Designing a minibinder against the phosphocarrier protein HPr

The target is HPr from Xenorhabdus, a small protein that relays phosphoryl groups in bacterial sugar uptake. Its binding site is mostly helical, with nonpolar side chains lying among polar and positively charged ones.

Target sequence: MIEYSVVVTAPSGLHTRPSAQLCNLAKTYNGTIEIISGDKSANLKSMFKIISMGIKSGMEVTIRVEGENEEEMAQSVVELIRNIKE

Starting binder, 69 residues: SVSVDEVIKEFFEYLKKALNEGISEEEFKAAMRAFIKRVKDPEDRKLLREFQAEGEEEFKKGSDFDFNF

Predicted starting complex, target first:
Amino acid sequence: MIEYSVVVTAPSGLHTRPSAQLCNLAKTYNGTIEIISGDKSANLKSMFKIISMGIKSGMEVTIRVEGENEEEMAQSVVELIRNIKE
Amino acid sequence: SVSVDEVIKEFFEYLKKALNEGISEEEFKAAMRAFIKRVKDPEDRKLLREFQAEGEEEFKKGSDFDFNF
Repeated sequence: MIEYSVVVTAPSGLHTRPSAQLCNLAKTYNGTIEIISGDKSANLKSMFKIISMGIKSGMEVTIRVEGENEEEMAQSVVELIRNIKE
Repeated sequence: SVSVDEVIKEFFEYLKKALNEGISEEEFKAAMRAFIKRVKDPEDRKLLREFQAEGEEEFKKGSDFDFNF
């Protein structure tokens, strides 16, 4: 199990299109992936739940990954979040 | 044309109120279809079909919907 934190710099936060990008990446992974913001968490494979969290620009989130190649997957997710420009 | 982000936002606002009143699974599905129908772009509609499927699954589970927008 590994956790990495990242600040969401996407101007509109993690709404529909960014959440879909994250979800699509997460679905390629056989292990467990969660996104955590404060007291809330969601399975990163669920676009509905990610959007419902209401993650806004400037918020810090934690990516928790457990499974095979967990560090590489966690780094990939964090990098995707950092590079969202919309 | 109506953006996918605006439709999803409006749906969550509707759902927040509707859950307080107690809605049936059939009412949830009908509302979802009505909101999604407003989006024409094929790529956005593909995203909305995934959103719809996941929302219906969460509703069936009796998930706690704590929306913060």

All structures and outcomes here come from computation, not from experiment. Each design makes swaps in the best binder so far, called the incumbent, and is compared with it; the swaps carry forward only when a design becomes the incumbent.

Design 1. What does F12->Y, in the binder's first helix, do?

Result: Predicted affinity is about the same, so the starting binder stays. Either ring rests against target F48, I51 and S52. Tyrosine adds a hydrogen bond to the backbone of target F48, and binder F11 now meets that residue too, but these additions bring no clear benefit.

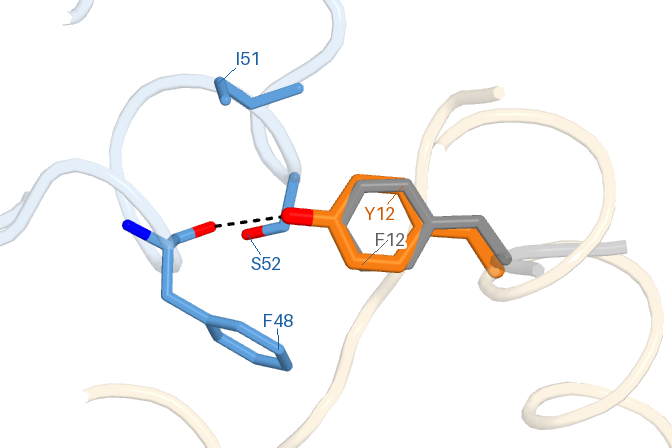
F12->Y beside target F48, I51 and S52, with the old side chain gray, the new one orange and target residues blue. These views use one predicted model apiece and draw its polar contacts as dashes; only those that persist from model to model count as bonds in the text.

Design 2. How does D5->N/L47->F/E58->A, spanning helices 1 and 3, fare?

Result: Computed binding goes down, and the binder cannot be placed reliably. In the incumbent, D5 hydrogen-bonds to target H15 and T16, L47 grazes the surface around target A20, and E58 lies against target K49. Removing two negative charges or crowding in a ring could each be responsible.

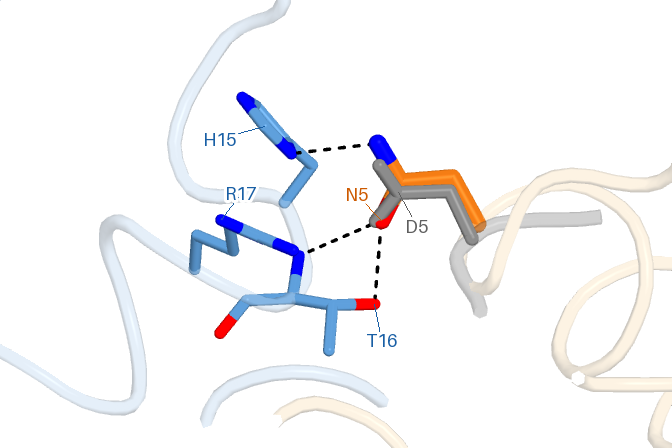
D5->N with target H15, T16 and R17.

Design 3. What follows from F51->S/F69->V, in helix 3 and the terminal loop?

Result: The pair is predicted to weaken binding. Binder F51 covers target F48 and I51, whereas serine reaches only F48, and binder E54 loses its packing against target M47. V69 finds new contacts with target I51 and S52, so the likelier cost is a polar serine facing a nonpolar patch.

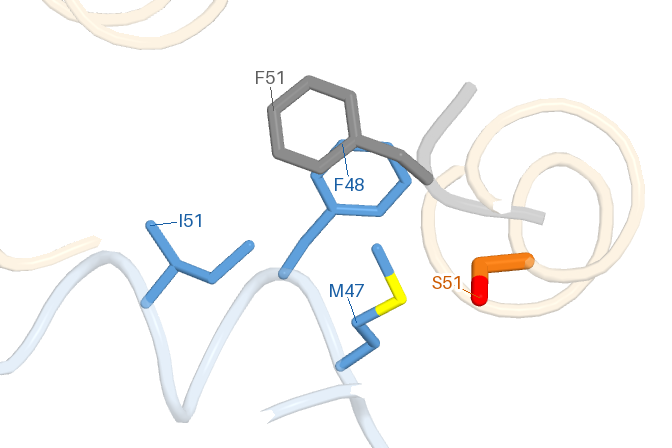
F51->S with target M47, F48 and I51.

Design 4. What is the effect of E50->H/D66->E, in helix 3 and the loop?

Result: Computed binding holds roughly level, and the incumbent stays. Histidine, like glutamate, only brushes target M47. Binder position 66 trades a hydrogen bond from its backbone to target K40 for packing against the same lysine, while keeping its negative charge.

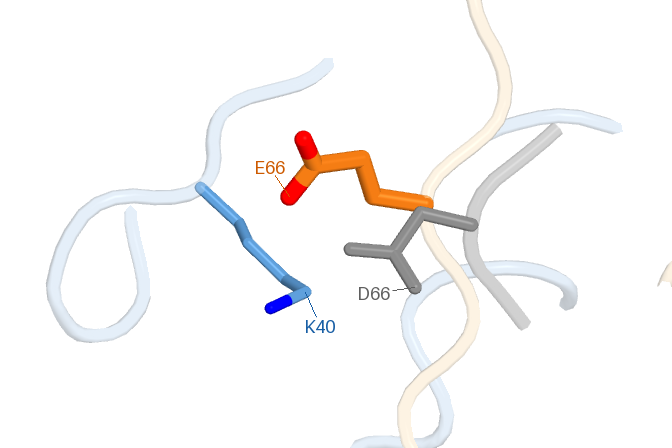
D66->E next to target K40.

Design 5. What happens with F12->R/D66->N/F69->H, in helix 1 and the loop?

Result: Predicted affinity decreases sharply, and no dependable bound arrangement emerges. Binder F12 normally sits on target F48, I51 and S52, where burying a charged arginine would plausibly be costly. The loop swaps, near target K40 and K56, may share the blame.

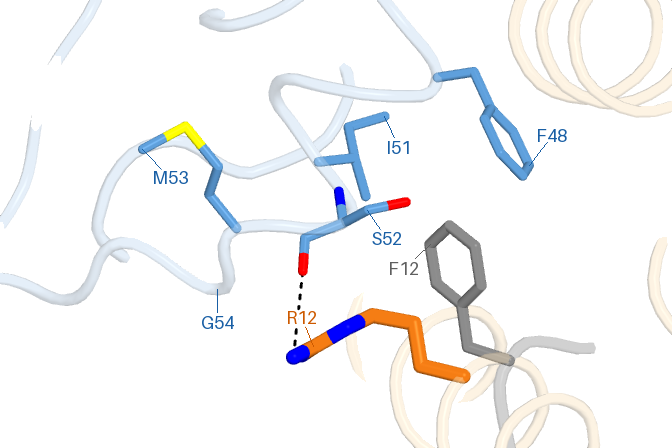
F12->R with target F48, I51, S52, M53 and G54.

Design 6. How does I8->V/E50->Q, in helices 1 and 3, compare?

Result: It is predicted to boost binding and becomes the incumbent. The shorter valine keeps target I51 but lets go of T16. Where E50 hardly reaches the target, neutral Q50 hydrogen-bonds to target N24 and leans on M47. Binder F11, L47 and E58 also gain contacts with target F48, M47 and S46, respectively. This suggests a closer overall fit, though neither swap can be credited alone.

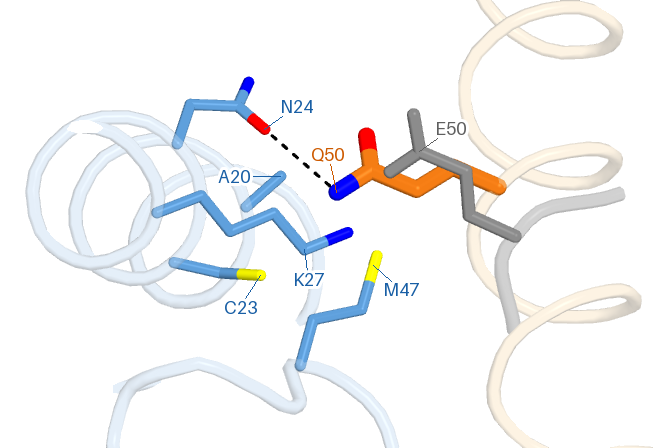
E50->Q among target A20, C23, N24, K27 and M47.

Design 7. What does the loop swap N68->S do?

Result: Predicted affinity is essentially unchanged, so N68 is retained. The asparagine's hydrogen bonds to the backbone of target S52 and M53 give way to one from serine to target K40. Binder L47 also loses packing on target T16 and M47. The contacts do not show why these losses are tolerated.

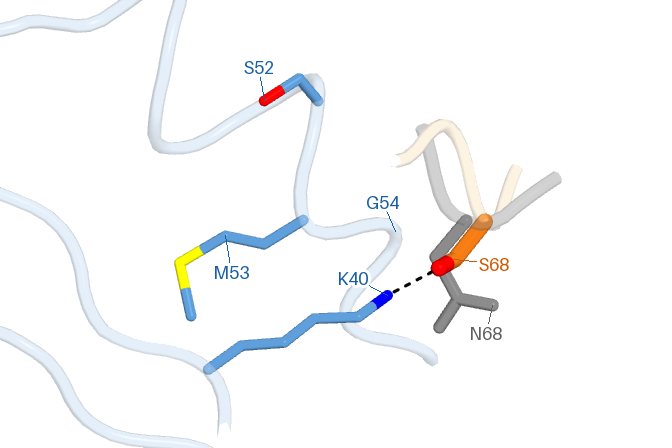
N68->S with target K40, S52, M53 and G54.

Design 8. What comes of Q50->Y in helix 3?

Result: This swap is expected to hurt. Glutamine bonds to target N24 and presses against M47, but tyrosine merely skims target K27 and M47. Hydrogen bonds from binder E58 to target S46 and from binder N68 to target S52 also disappear. The rigid ring seems less suited to reaching N24 than a flexible polar chain.

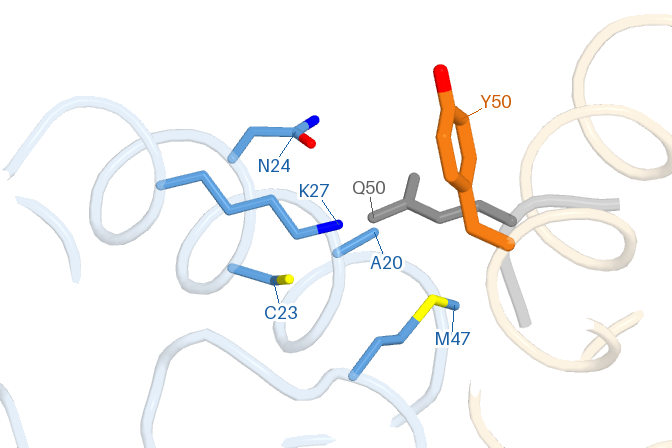
Q50->Y among target A20, C23, N24, K27 and M47.

Design 9. How does F11->T/L15->S/F51->H, in helices 1 and 3, perform?

Result: Together the swaps are predicted to diminish binding. T11 still touches target F48, but S15 has no lasting contact. H51 leaves target F48 and I51 for C23 and N24, keeping M47. Despite new packing elsewhere, binder D5 loses its hydrogen bonds to target T16. Making these nonpolar positions polar probably shifts how the helices sit.

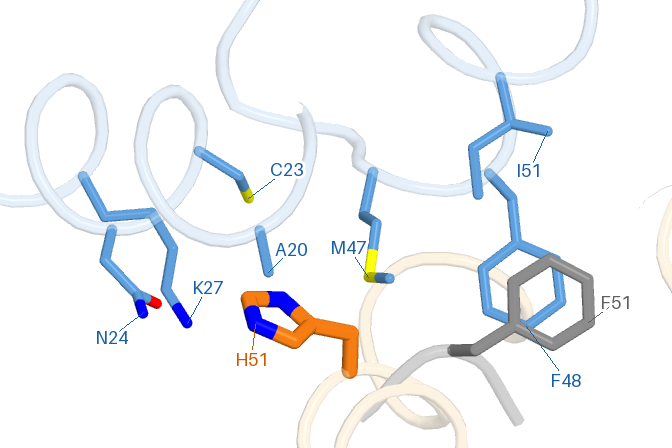
F51->H with target residues including C23, N24, M47, F48 and I51.

Design 10. What about F51->L/E54->K, both in helix 3?

Result: Predicted affinity decreases. Leucine preserves the contacts with target M47, F48 and I51, which points suspicion at the charge reversal. Binder E54 forms a salt bridge with target K27 and hydrogen-bonds to the backbone of target M47 and F48. Lysine cannot accept hydrogen bonds from backbone amides and simply lies against F48.

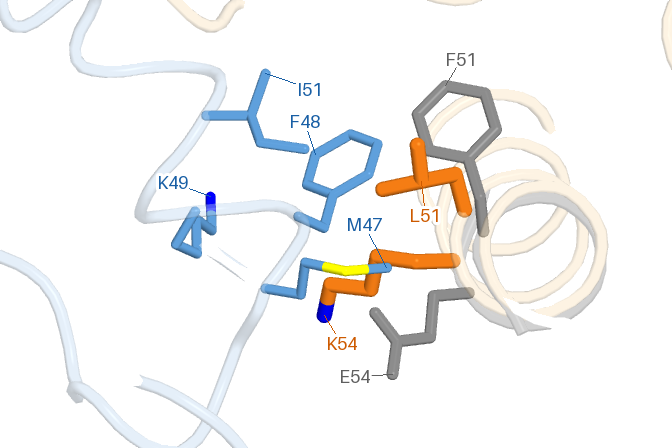
F51->L/E54->K with target M47, F48, K49 and I51, the old binder laid onto the new pose.

Design 11. How does the binder respond to F67->T in the loop?

Result: Computed binding scarcely moves, and F67 stays. Threonine contacts target S52 just as phenylalanine does, suggesting that this contact does not need a large aromatic ring.

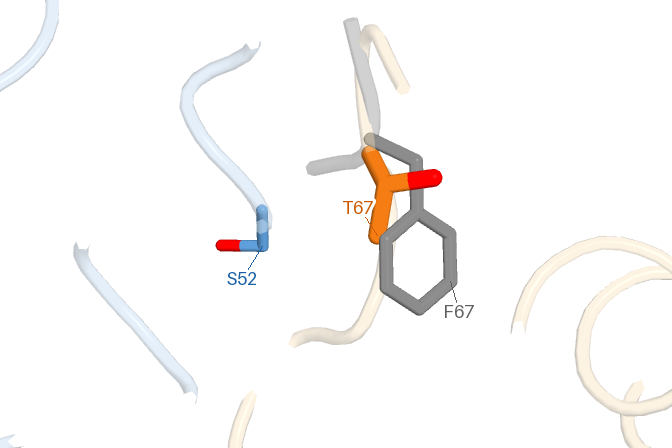
F67->T next to target S52.

Design 12. What does G55->R/D64->N, in helix 3 and the loop, bring?

Result: Computed binding goes down steeply, leaving the binder's position uncertain. Binder G55 lies just within reach of target F48, so there may be no room for arginine. D64 bonds to target K49 through its own backbone, which asparagine could also do, although losing a negative charge near that lysine may matter.

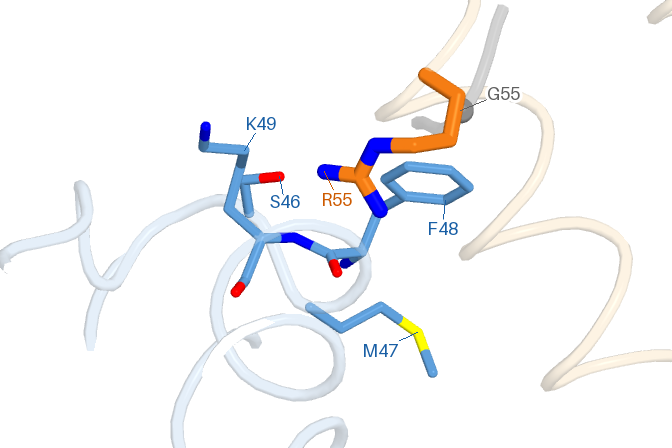
G55->R with target S46, M47, F48 and K49, the variant laid onto the earlier design's pose.

Design 13. What is the outcome of L47->Y/E54->R/E58->L, all along helix 3?

Result: The combination is expected to hurt badly, and it yields no trustworthy model of the complex. Binder L47 fits against target T16, R17 and M47, where tyrosine may be too bulky. The other swaps remove the carboxylates that hydrogen-bond to target S46 and the backbone of M47 and F48, and arginine could be repelled by target K27.

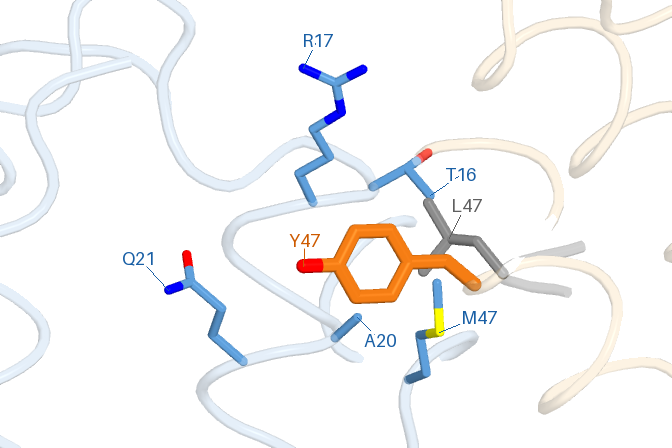
L47->Y with target T16, R17, A20, Q21 and M47.

Design 14. What happens with F51->V in helix 3?

Result: Predicted affinity increases greatly, making this the incumbent. Phenylalanine spans target M47, F48 and I51, while valine touches only M47. Binder L15 and E54 now pack against target F48 as binder F11 leaves it, and E54 gains a hydrogen bond to target S46. The salt bridge to target K27 and the bond from binder Q50 to target N24 are lost. A compact side chain that is still nonpolar may let its neighbours settle better, though the contacts alone do not explain so large a gain.

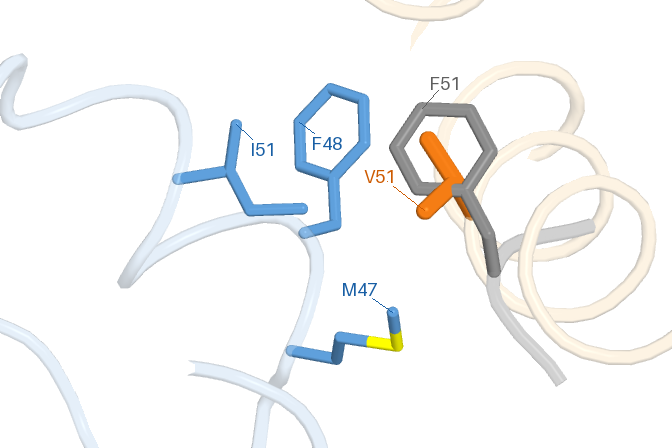
F51->V with target M47, F48 and I51.

Design 15. How does E54->Q/F67->H, in helix 3 and the loop, turn out?

Result: These swaps are predicted to weaken binding. H67 keeps the contact with target S52, at a position that also tolerates threonine. Q54 still touches target F48 but loses glutamate's hydrogen bonds to target S46 and the F48 backbone. Since glutamine is nearly the same size, the carboxylate itself appears to matter.

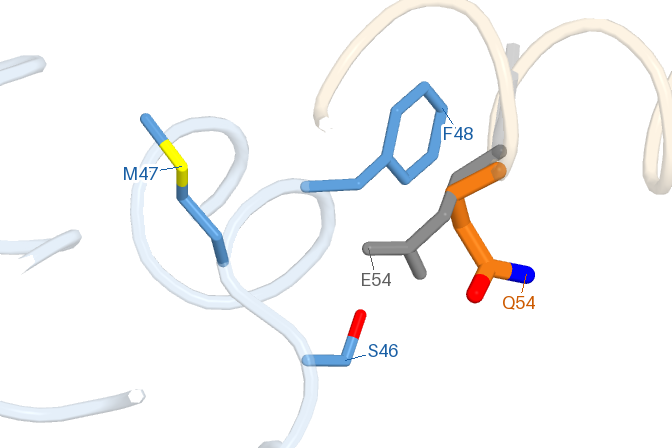
E54->Q with target S46, M47 and F48.

Design 16. What does F12->Y/E26->S/Q50->R, in helices 1, 2 and 3, do?

Result: Computed binding goes up, and this design takes over as the incumbent. Y12 keeps the ring's packing and adds a hydrogen bond to the backbone of target F48. R50 restores the bond to target N24 and stays on M47, despite the like charge of target K27 nearby. Binder position 26 has no persistent target contact before or after. F12->Y alone makes little difference in design 1, but the surrounding binder now differs, so the credit cannot be assigned.

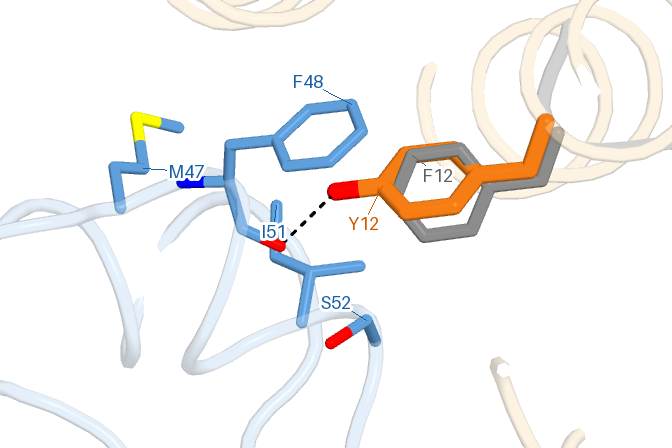
F12->Y with target M47, F48, I51 and S52.

Design 17. What follows from Y12->Q/E54->P/D66->Q, in helix 1, helix 3 and the loop?

Result: The swaps are predicted to diminish binding severely, with no reliable placement on the target. Glutamine removes the ring covering target F48, I51 and S52. Proline removes the carboxylate that engages target S46 and the adjoining backbone, and it may also bend helix 3. Binder D66 only grazes target S52, making it a less likely cause.

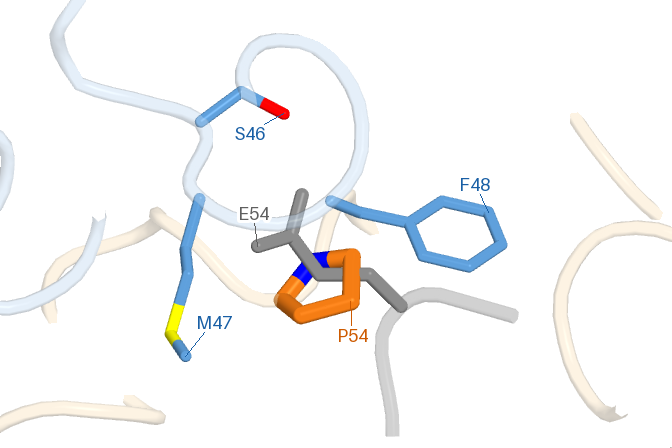
E54->P with target S46, M47 and F48.

The best binder overall is design 16, which carries I8->V/F12->Y/E26->S/E50->R/F51->V relative to the start. Its predicted binding is far stronger than the starting binder's, and its interface is modelled with confidence.

Final sequence: SVSVDEVVKEFYEYLKKALNEGISESEFKAAMRAFIKRVKDPEDRKLLRRVQAEGEEEFKKGSDFDFNF

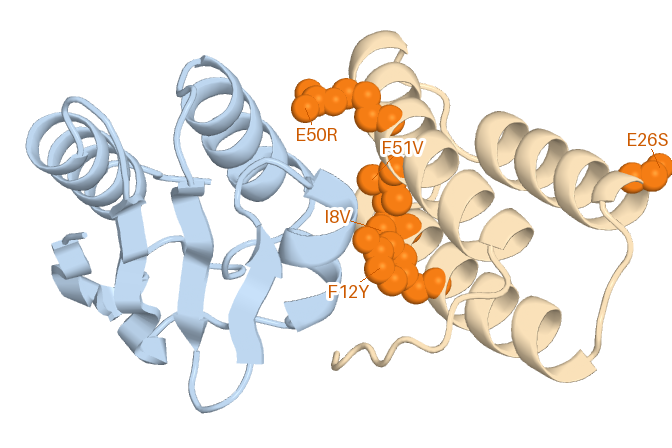
The whole final complex, with the target pale blue, the binder pale orange and side chains that differ from the start as orange spheres.

The predictions favor a binder that covers target M47, F48 and I51 with nonpolar groups of suitable size. That means an aromatic ring at binder position 12, supported by V8, L15, L47 and F65, and a compact valine at 51, the one swap that is expected to help when made alone.

Around that patch, they favor glutamate at binder position 54, bonding to target S46 and the backbone of M47 and F48, and a flexible hydrogen-bond donor such as glutamine or arginine at 50, facing target N24. Binder D5 holds target H15 and T16, and binder D44 pairs with target R17, though neither is tested alone. The binder's terminal loop lies along target S52 and G54 and tolerates small polar residues at 67 or 68.

The changes to avoid are tyrosine at binder position 50 and, judging from combined swaps, any loss of the carboxylate at 54 or the ring at 12, polar residues at 51, aromatic rings at 47 and a bulky side chain in place of G55.